# Swapping side chains on a minibinder against Blc

The surface this minibinder covers on Blc, an outer membrane lipoprotein from Comamonadaceae, has two parts: a greasy loop rich in phenylalanine, and a neighboring strand bearing charged and polar side chains.

Target sequence: MQPVSGFDVTRYKGTWYELARIEHRFEKGLSQVSAQYSLNEDGTVTVINRGYDPAKQEWRQARGRARFLGRPDVAALKVSFFGPFYGGYNVVSLDDEYQTALVIGDSLDYFWLLSRSKTIPEQQFRRLLEKASSLGVDLSRVQVVAQ

Starting binder, 93 residues: MKVYTTEENIEFAKQEYDNIVEILPVKYDGDINILVLTKDGDVIYMNVDPGDPNGTAFESAMPFDEFERKVRKTDSGWGKQAEIFKKLVKKLR

Predicted complex (target, then binder):
Amino acid sequence: MQPVSGFDVTRYKGTWYELARIEHRFEKGLSQVSAQYSLNEDGTVTVINRGYDPAKQEWRQARGRARFLGRPDVAALKVSFFGPFYGGYNVVSLDDEYQTALVIGDSLDYFWLLSRSKTIPEQQFRRLLEKASSLGVDLSRVQVVAQ
Amino acid sequence: MKVYTTEENIEFAKQEYDNIVEILPVKYDGDINILVLTKDGDVIYMNVDPGDPNGTAFESAMPFDEFERKVRKTDSGWGKQAEIFKKLVKKLR
Repeated sequence: MQPVSGFDVTRYKGTWYELARIEHRFEKGLSQVSAQYSLNEDGTVTVINRGYDPAKQEWRQARGRARFLGRPDVAALKVSFFGPFYGGYNVVSLDDEYQTALVIGDSLDYFWLLSRSKTIPEQQFRRLLEKASSLGVDLSRVQVVAQ
Repeated sequence: MKVYTTEENIEFAKQEYDNIVEILPVKYDGDINILVLTKDGDVIYMNVDPGDPNGTAFESAMPFDEFERKVRKTDSGWGKQAEIFKKLVKKLR
């Protein structure tokens, strides 16, 4: 599994909606999840994650900063939402139009399917999940995120 | 993005939470934030955004035990804050 090359962060910036994930504590139970990426002058990326917690009937938001691990044309980053504590962020699939993306964290246990649209055709969604499976993601652990 | 003073962050936290045990200012990578220990044993890392009338703070949280482990594994500079919170967590028992 390898982060995409030829990556252009200026085309990746903006809002992405989380359509599927392998769930972990930091976003457990959240719906309507989005991430907004802004490119900073120093080459880092500001990340604003938002999600709705229906159990508490409140919106949650977190701000992070992502840094490229190497060259900025390879989509391998680390992100922190809590000071010096980083997690991995690797774009492992990205279409030519920057409309859908598959993201893997520090391991295949951390997975997100992101889209510029809150919905995509069912067949396209299924093909993206099949691609994630071919990359090693355990689809039995993947949850659909309500938008 | 505005960088807020320590006092502004503290005031917001006091208005937002009624279960605060302690608030400590911290700095990381040029950012000024606060750490908030709650009676439930959570550590909240927060910064205030006064420009959003529907959203007021950016925050992330973890249980104190996780916070302490991460401080030990990283060169964060937050060892003193973790020690202060550790003593207070012991009193919550």

At the start, the binder's Leu35, Tyr45, Met62, Phe67 and Trp78 gather around the target's loop from Phe81 to Phe85, while its Phe58 and Glu59 lie along the target's strand from Arg60 to Arg63. All structures and binding effects here come from computation, not measurement. Each step applies one or more swaps to the running best and is compared with it.

## V43W/M62V/F67W

The binder's Met62 and Phe67 rest against target Phe82 and Phe85, and its Val43 grazes Phe82. If the binder carried V43W/M62V/F67W, would binding get stronger?

No, it is predicted to weaken greatly, and no reliable bound arrangement emerges. Two tryptophans may crowd the space around the target loop while valine shortens the reach of position 62, but the swaps cannot be judged separately.

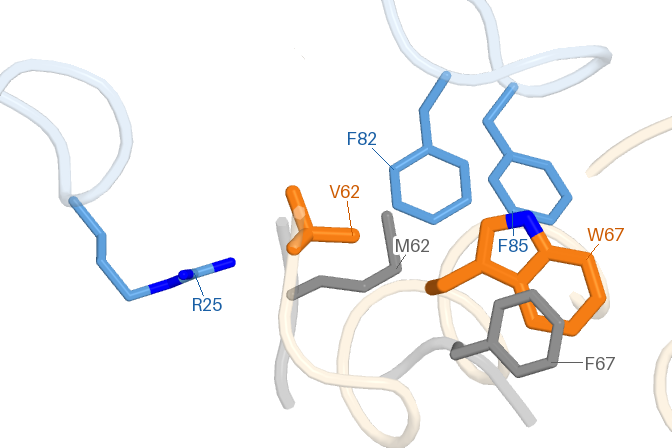
M62V and F67W, with the variant laid onto the earlier pose near target Arg25, Phe82 and Phe85, show old side chains in gray, new ones in orange and target residues in blue. Only one of the repeated predictions is pictured each time, with dashes for its possible hydrogen bonds; some don't hold up in repeat predictions, and the text doesn't count them.

## G55S

Gly55 sits in a binder loop and makes no lasting contact with the target. Is predicted binding better after G55S, or not?

It is worse. Serine makes no lasting contact either, so contacts do not explain the loss. The loop may need a backbone shape that glycine adopts more easily.

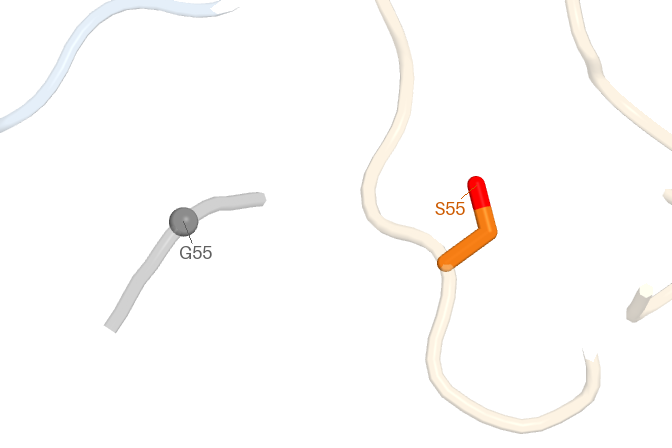
G55S is shown with the old binder laid onto the new pose and no target residue near enough to draw.

## E59Q/S60G/K70R

The binder's Glu59 forms a salt bridge with target Arg60 and a backbone hydrogen bond with Gln61. Its Ser60 touches target Phe81 and Phe82, and its Lys70 leans on Phe85. Is E59Q/S60G/K70R a gain or a loss?

Seemingly a large loss, as computed. Arg70 still meets target Phe85, but Gln59 has no stable partner and Gly60 only brushes Phe82. Binder Phe58 takes over the backbone bond to Gln61 and leaves target Ile48 and Arg63, suggesting that the binder's fourth strand has slipped.

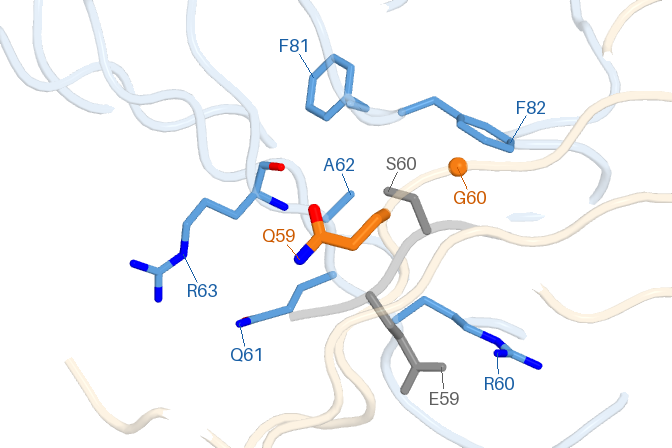
E59Q and S60G appear beside target Arg60 to Arg63, Phe81 and Phe82.

## A61N

Ala61, on that same binder strand, only skims target Phe82. Would A61N strengthen binding?

No, predicted binding falls sharply. The variant cannot be placed on the target with confidence, leaving no contacts to explain why. Asparagine's generally poor fit in strands is one possibility.

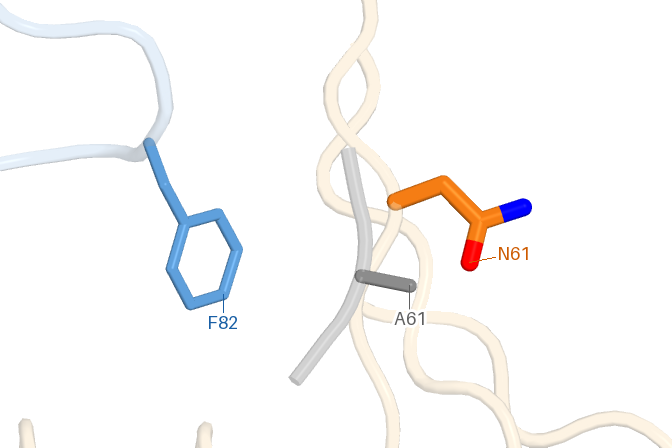
A61N is shown with target Phe82.

## S60G

The binder's Ser60 lies against target Phe81 and Phe82 and hydrogen-bonds to the Phe81 backbone. Is binding better after S60G alone?

No, it is modelled as far worse. Glycine scarcely reaches either ring, binder Phe58 loses target Ile48, and binder Glu59 loses its backbone bond to Gln61. A flexible glycine probably loosens the strand, which could also account for much of the loss with E59Q/S60G/K70R.

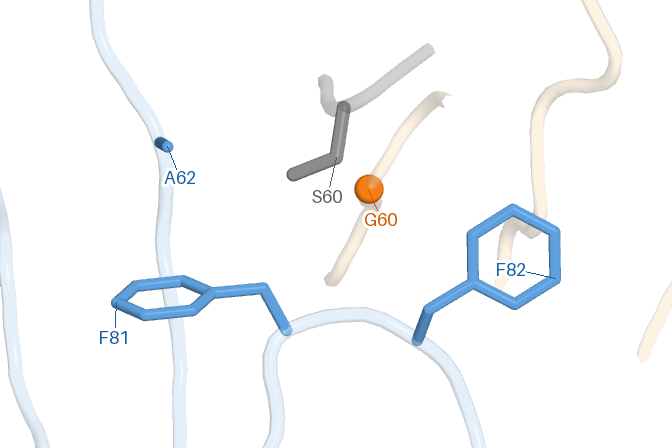
S60G is shown with target Ala62, Phe81 and Phe82.

## E16R/K70L/R72K

Glu16 in the binder's first helix and Arg72 in its second have no regular target partners, while its Lys70 lies against target Phe85. Does E16R/K70L/R72K bring a gain or a loss?

A predicted gain, and all three swaps enter the running best. Arg16 forms a salt bridge with target Glu58 and a hydrogen bond to the Trp59 backbone, though it also lies against the like-charged Arg60. Leu70 keeps the contact with target Phe85, and Lys72 stays unengaged. Both the new charge pair and a greasier neighbor for the ring could help, but neither is tested alone.

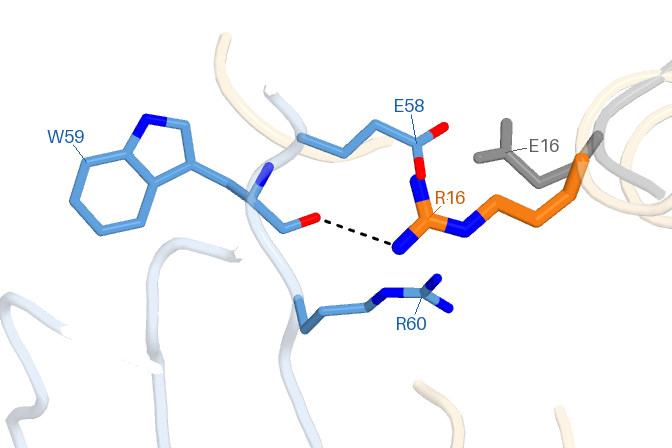
E16R is shown near target Glu58, Trp59 and Arg60, with the old binder laid onto the new pose.

## F58Y

The binder's Phe58 spreads across target Ile48, Gln61, Ala62 and Arg63. If the binder carried F58Y, would binding get stronger?

Yes, much stronger by prediction, and Tyr58 is carried forward. It covers the same residues, while binder Arg16 gains a backbone hydrogen bond to target Lys56, binder Asp42 settles against Arg25, and binder Glu59 against Arg60. The hydrogen bond from binder Ser60 to Phe81 disappears. The hydroxyl may suit this partly polar patch and adjust how the binder sits, although no specific partner for it is evident.

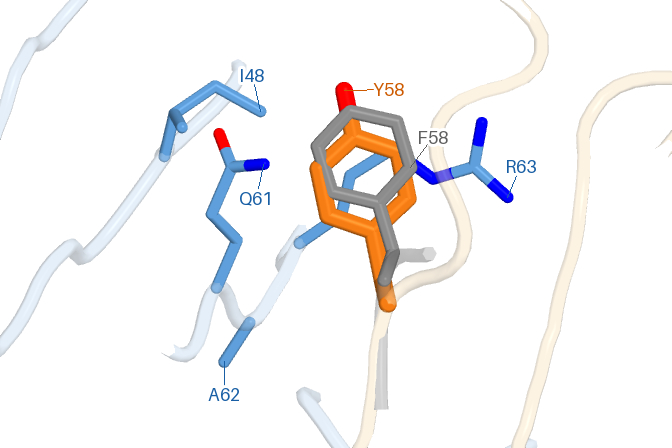
F58Y is shown with target Ile48, Gln61, Ala62 and Arg63.

## D42E/A61S/L70K

The binder's Asp42 nestles against target Arg25 in a salt bridge. Its Ala61 skims target Arg25, Phe26 and Phe82, and its Leu70 meets Phe85. Is binding better after D42E/A61S/L70K, or not?

It is computed to be far worse. Glu42 keeps the salt bridge without the close packing, and Ser61 only grazes Phe82. Lys70 still meets Phe85, but binder Val71 no longer does. Looser packing at both sites may be responsible, though no single swap can be blamed.

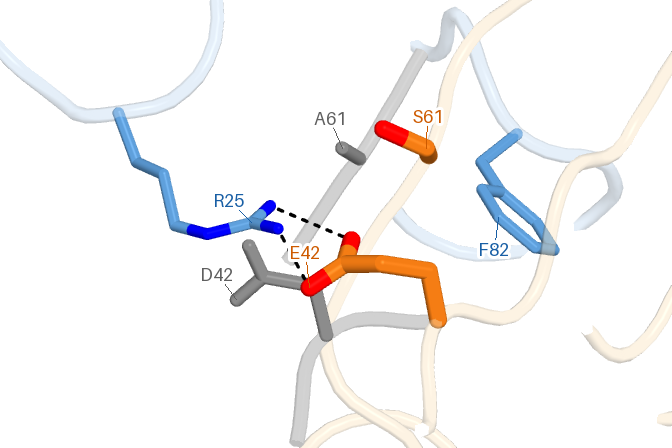
D42E and A61S appear with target Arg25 and Phe82.

## G41I

Gly41, in the binder's third strand, has no persistent target contact. Would you call G41I a gain or a loss?

A large predicted loss. Isoleucine does not engage the target either. Elsewhere, binder Asp49 gains a salt bridge with target Arg63, and binder Val71 leaves Phe85. These shifts explain little; the added bulk may disturb the binder's own fold.

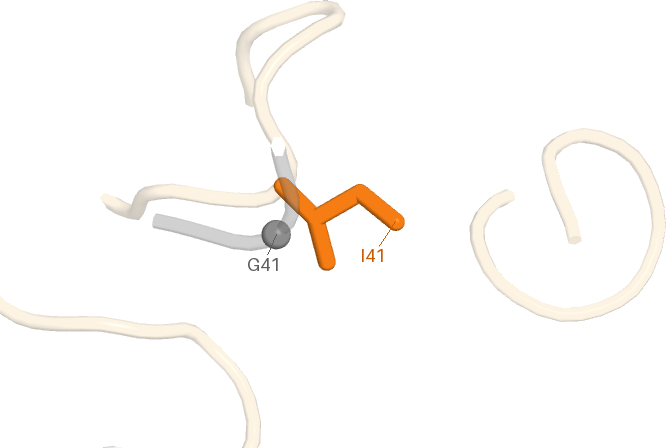
G41I is shown with no target residue close enough to draw.

## L35I/Y45R/Y58D

The binder's Leu35 touches target Phe82, its Tyr45 covers Phe82 and Gly83, and its Tyr58 spans Ile48 and Gln61 to Arg63. Would L35I/Y45R/Y58D make binding stronger?

No, it is expected to be much weaker. Ile35 and Arg45 both touch Phe82, and Arg45 hydrogen-bonds to the target backbone at Arg63 and Phe81. Asp58 forms a salt bridge with Arg63 but abandons the rest of its patch. The new polar bonds apparently cannot replace broad aromatic packing, though the swaps' effects are entangled.

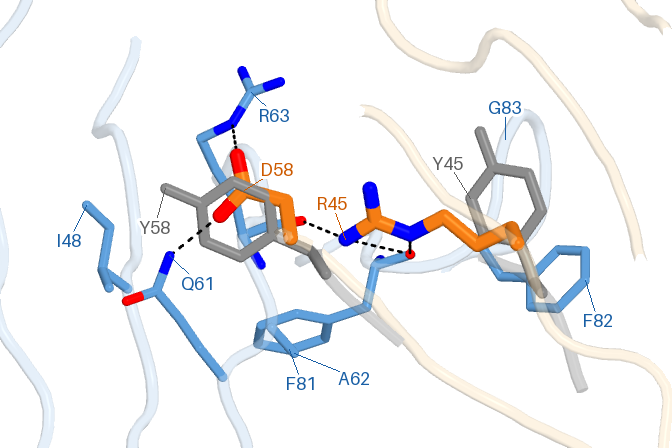
Y58D and Y45R appear with target Ile48, Gln61 to Arg63, and Phe81 to Gly83.

## Y45L

From the binder's third strand, Tyr45 lies over target Phe82 and Gly83. Is binding better after Y45L?

No, the prediction is far worse. Leucine keeps Phe82 but misses Gly83, and the binder's Asp42 and Val43 lose their packing against target Arg25 and Phe82, respectively. A flat ring probably fits over the exposed glycine backbone in a way that a shorter, branched side chain cannot.

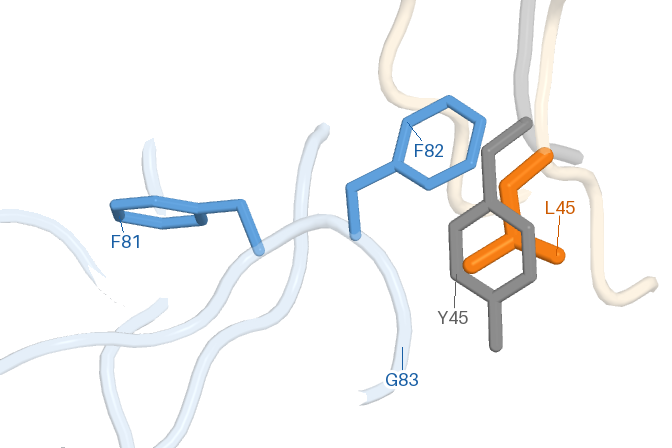
Y45L is shown with target Phe81, Phe82 and Gly83.

## Y58T

The binder's Tyr58 reaches target Ile48 as well as Gln61, Ala62 and Arg63. Is Y58T a gain or a loss?

Seemingly a loss, as modelled. Threonine stays on Gln61 to Arg63 but falls short of Ile48, and binder Asn47 loses its hydrogen bond to Arg63. A hydroxyl on a short side chain appears to be no substitute for the ring's reach.

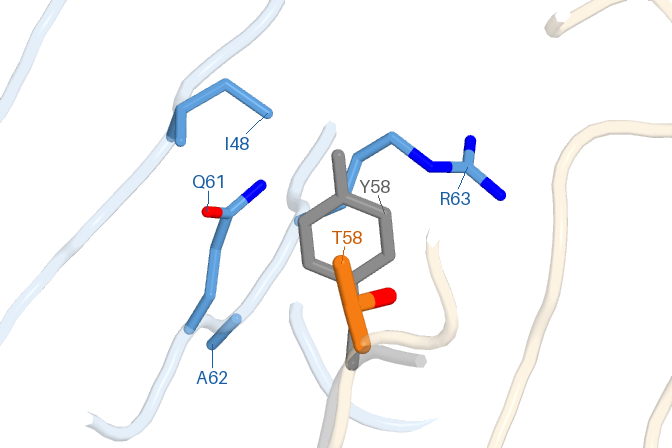
Y58T is shown with target Ile48, Gln61, Ala62 and Arg63.

## D42W

The binder's Asp42 offers target Arg25 both close contact and an opposite charge. If the binder carried D42W, would it bind more strongly?

No, predicted binding weakens. Tryptophan lies against Arg25 but cannot form the salt bridge, and the binder's Arg16, Glu59 and Val71 also lose contacts. Charge pairing seems more useful here than extra surface.

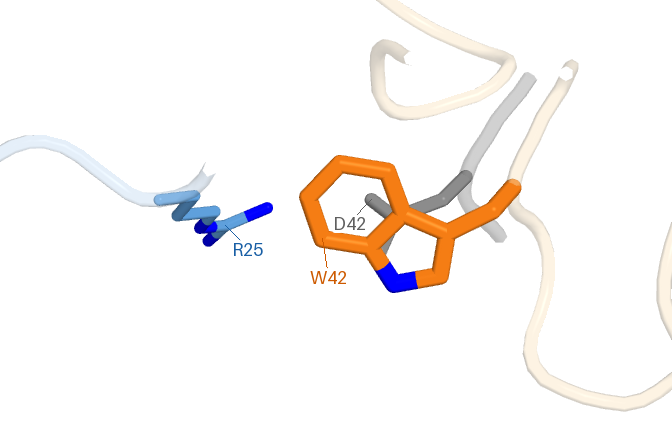
D42W is shown with target Arg25.

## A61Q

The binder's Ala61 makes only glancing contact with target Arg25, Phe26 and Phe82. Is binding better after A61Q, or not?

Not better; it is computed to be about unchanged, so alanine stays. Glutamine brushes the same residues and target Arg60. Since this larger side chain is tolerated, size alone is unlikely to explain A61N. Glutamine may suit a strand better than asparagine, although the two swaps are made on different designs.

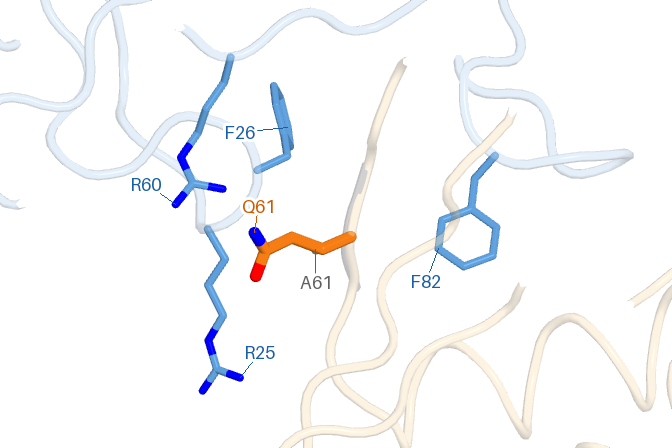
A61Q is shown with target Arg25, Phe26, Arg60 and Phe82.

## Y17N

Tyr17, in the loop after the binder's first helix, hydrogen-bonds to target Arg60. Does Y17N amount to a gain or a loss?

A heavy loss in predicted binding. Asparagine hardly reaches target Lys56 and Arg60, and binder Arg16 no longer packs against Glu58. Tyrosine may both span the gap to Arg60 and help position its neighbor.

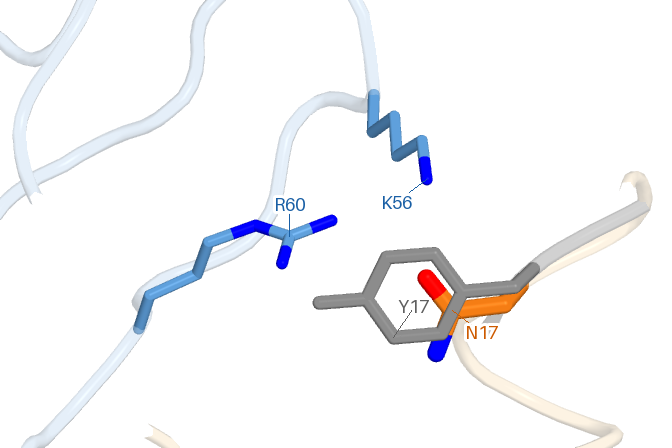
Y17N is shown with target Lys56 and Arg60.

## T74W

Thr74, in a binder loop, rests against target Pro84 and Phe85. Would T74W strengthen binding?

No, modelled binding stays about the same, and threonine is kept. Tryptophan touches Phe85 but gives up Pro84, so the position seems to have room for bulk without rewarding it.

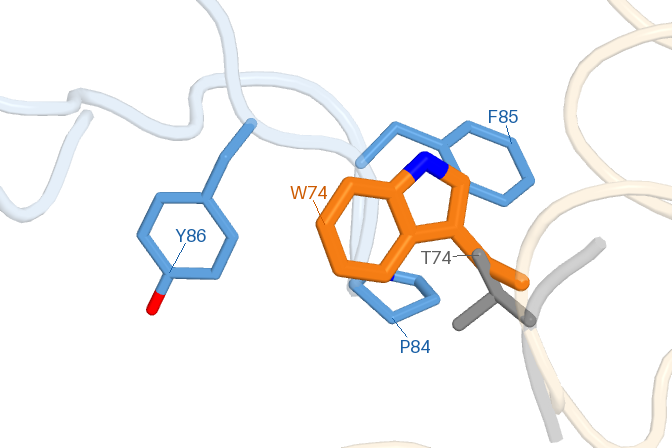
T74W is shown with target Pro84, Phe85 and Tyr86.

## Y17V/D49A/S76T

In the binder's loops, Tyr17 bonds to target Arg60, Asp49 grazes target Arg63, and Ser76 touches target Phe85. Is binding better after Y17V/D49A/S76T?

No, it is predicted to be far worse. Thr76 adds contact with Pro84 and Ala49 still grazes Arg63, but Val17 has no lasting partner, and binder Arg16 again loses its packing against Glu58. The resemblance to Y17N points toward the missing tyrosine without proving it responsible.

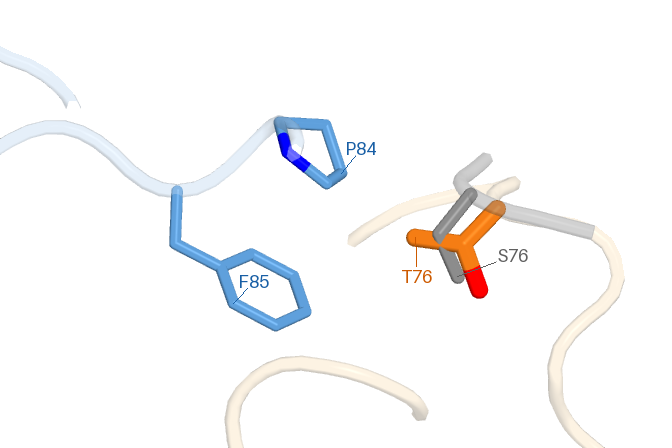
S76T is shown with target Pro84 and Phe85.

## What Blc wants from a binder

The best design overall carries E16R/F58Y/K70L/R72K. It is predicted to bind far better than the start, with a confidently modelled interface.

Final sequence: MKVYTTEENIEFAKQRYDNIVEILPVKYDGDINILVLTKDGDVIYMNVDPGDPNGTAYESAMPFDEFERLVKKTDSGWGKQAEIFKKLVKKLR

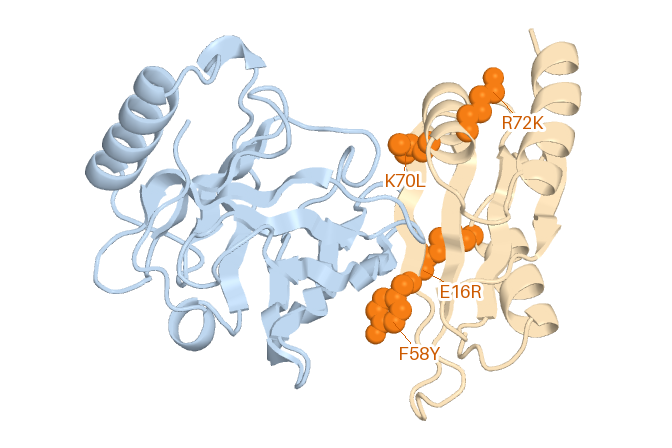
The whole final complex shows the target in pale blue and the binder in pale orange, with the side chains of E16R/F58Y/K70L/R72K as orange spheres.

The predictions favor a hydrophobic cradle for the target's Phe82 to Phe85, supplied by the binder's Leu35, Val43, Tyr45, Met62, Phe67, Leu70, Val71 and Trp78. At position 45, a ring that also covers target Gly83 fares much better than leucine.

Along the target strand, they favor tyrosine at binder position 58, the only swap to bring a gain when tried alone. Beside it, Glu59 supplies a backbone bond and a charge partner for target Arg60, and position 60 does better with serine than glycine, even though its hydrogen bond seems dispensable. Around the rim, the favored design pairs binder Arg16 with target Glu58, binder Tyr17 with target Arg60, and binder Asp42 with target Arg25.

The predictions argue against replacing the binder's tyrosines at 17, 45 and 58 with shorter side chains, and against isoleucine at 41, tryptophan at 42, serine at 55, glycine at 60 or asparagine at 61. Rebuilding the cradle with several changes of size at once also fares poorly, while glutamine at 61 and tryptophan at 74 are tolerated but offer no predicted gain.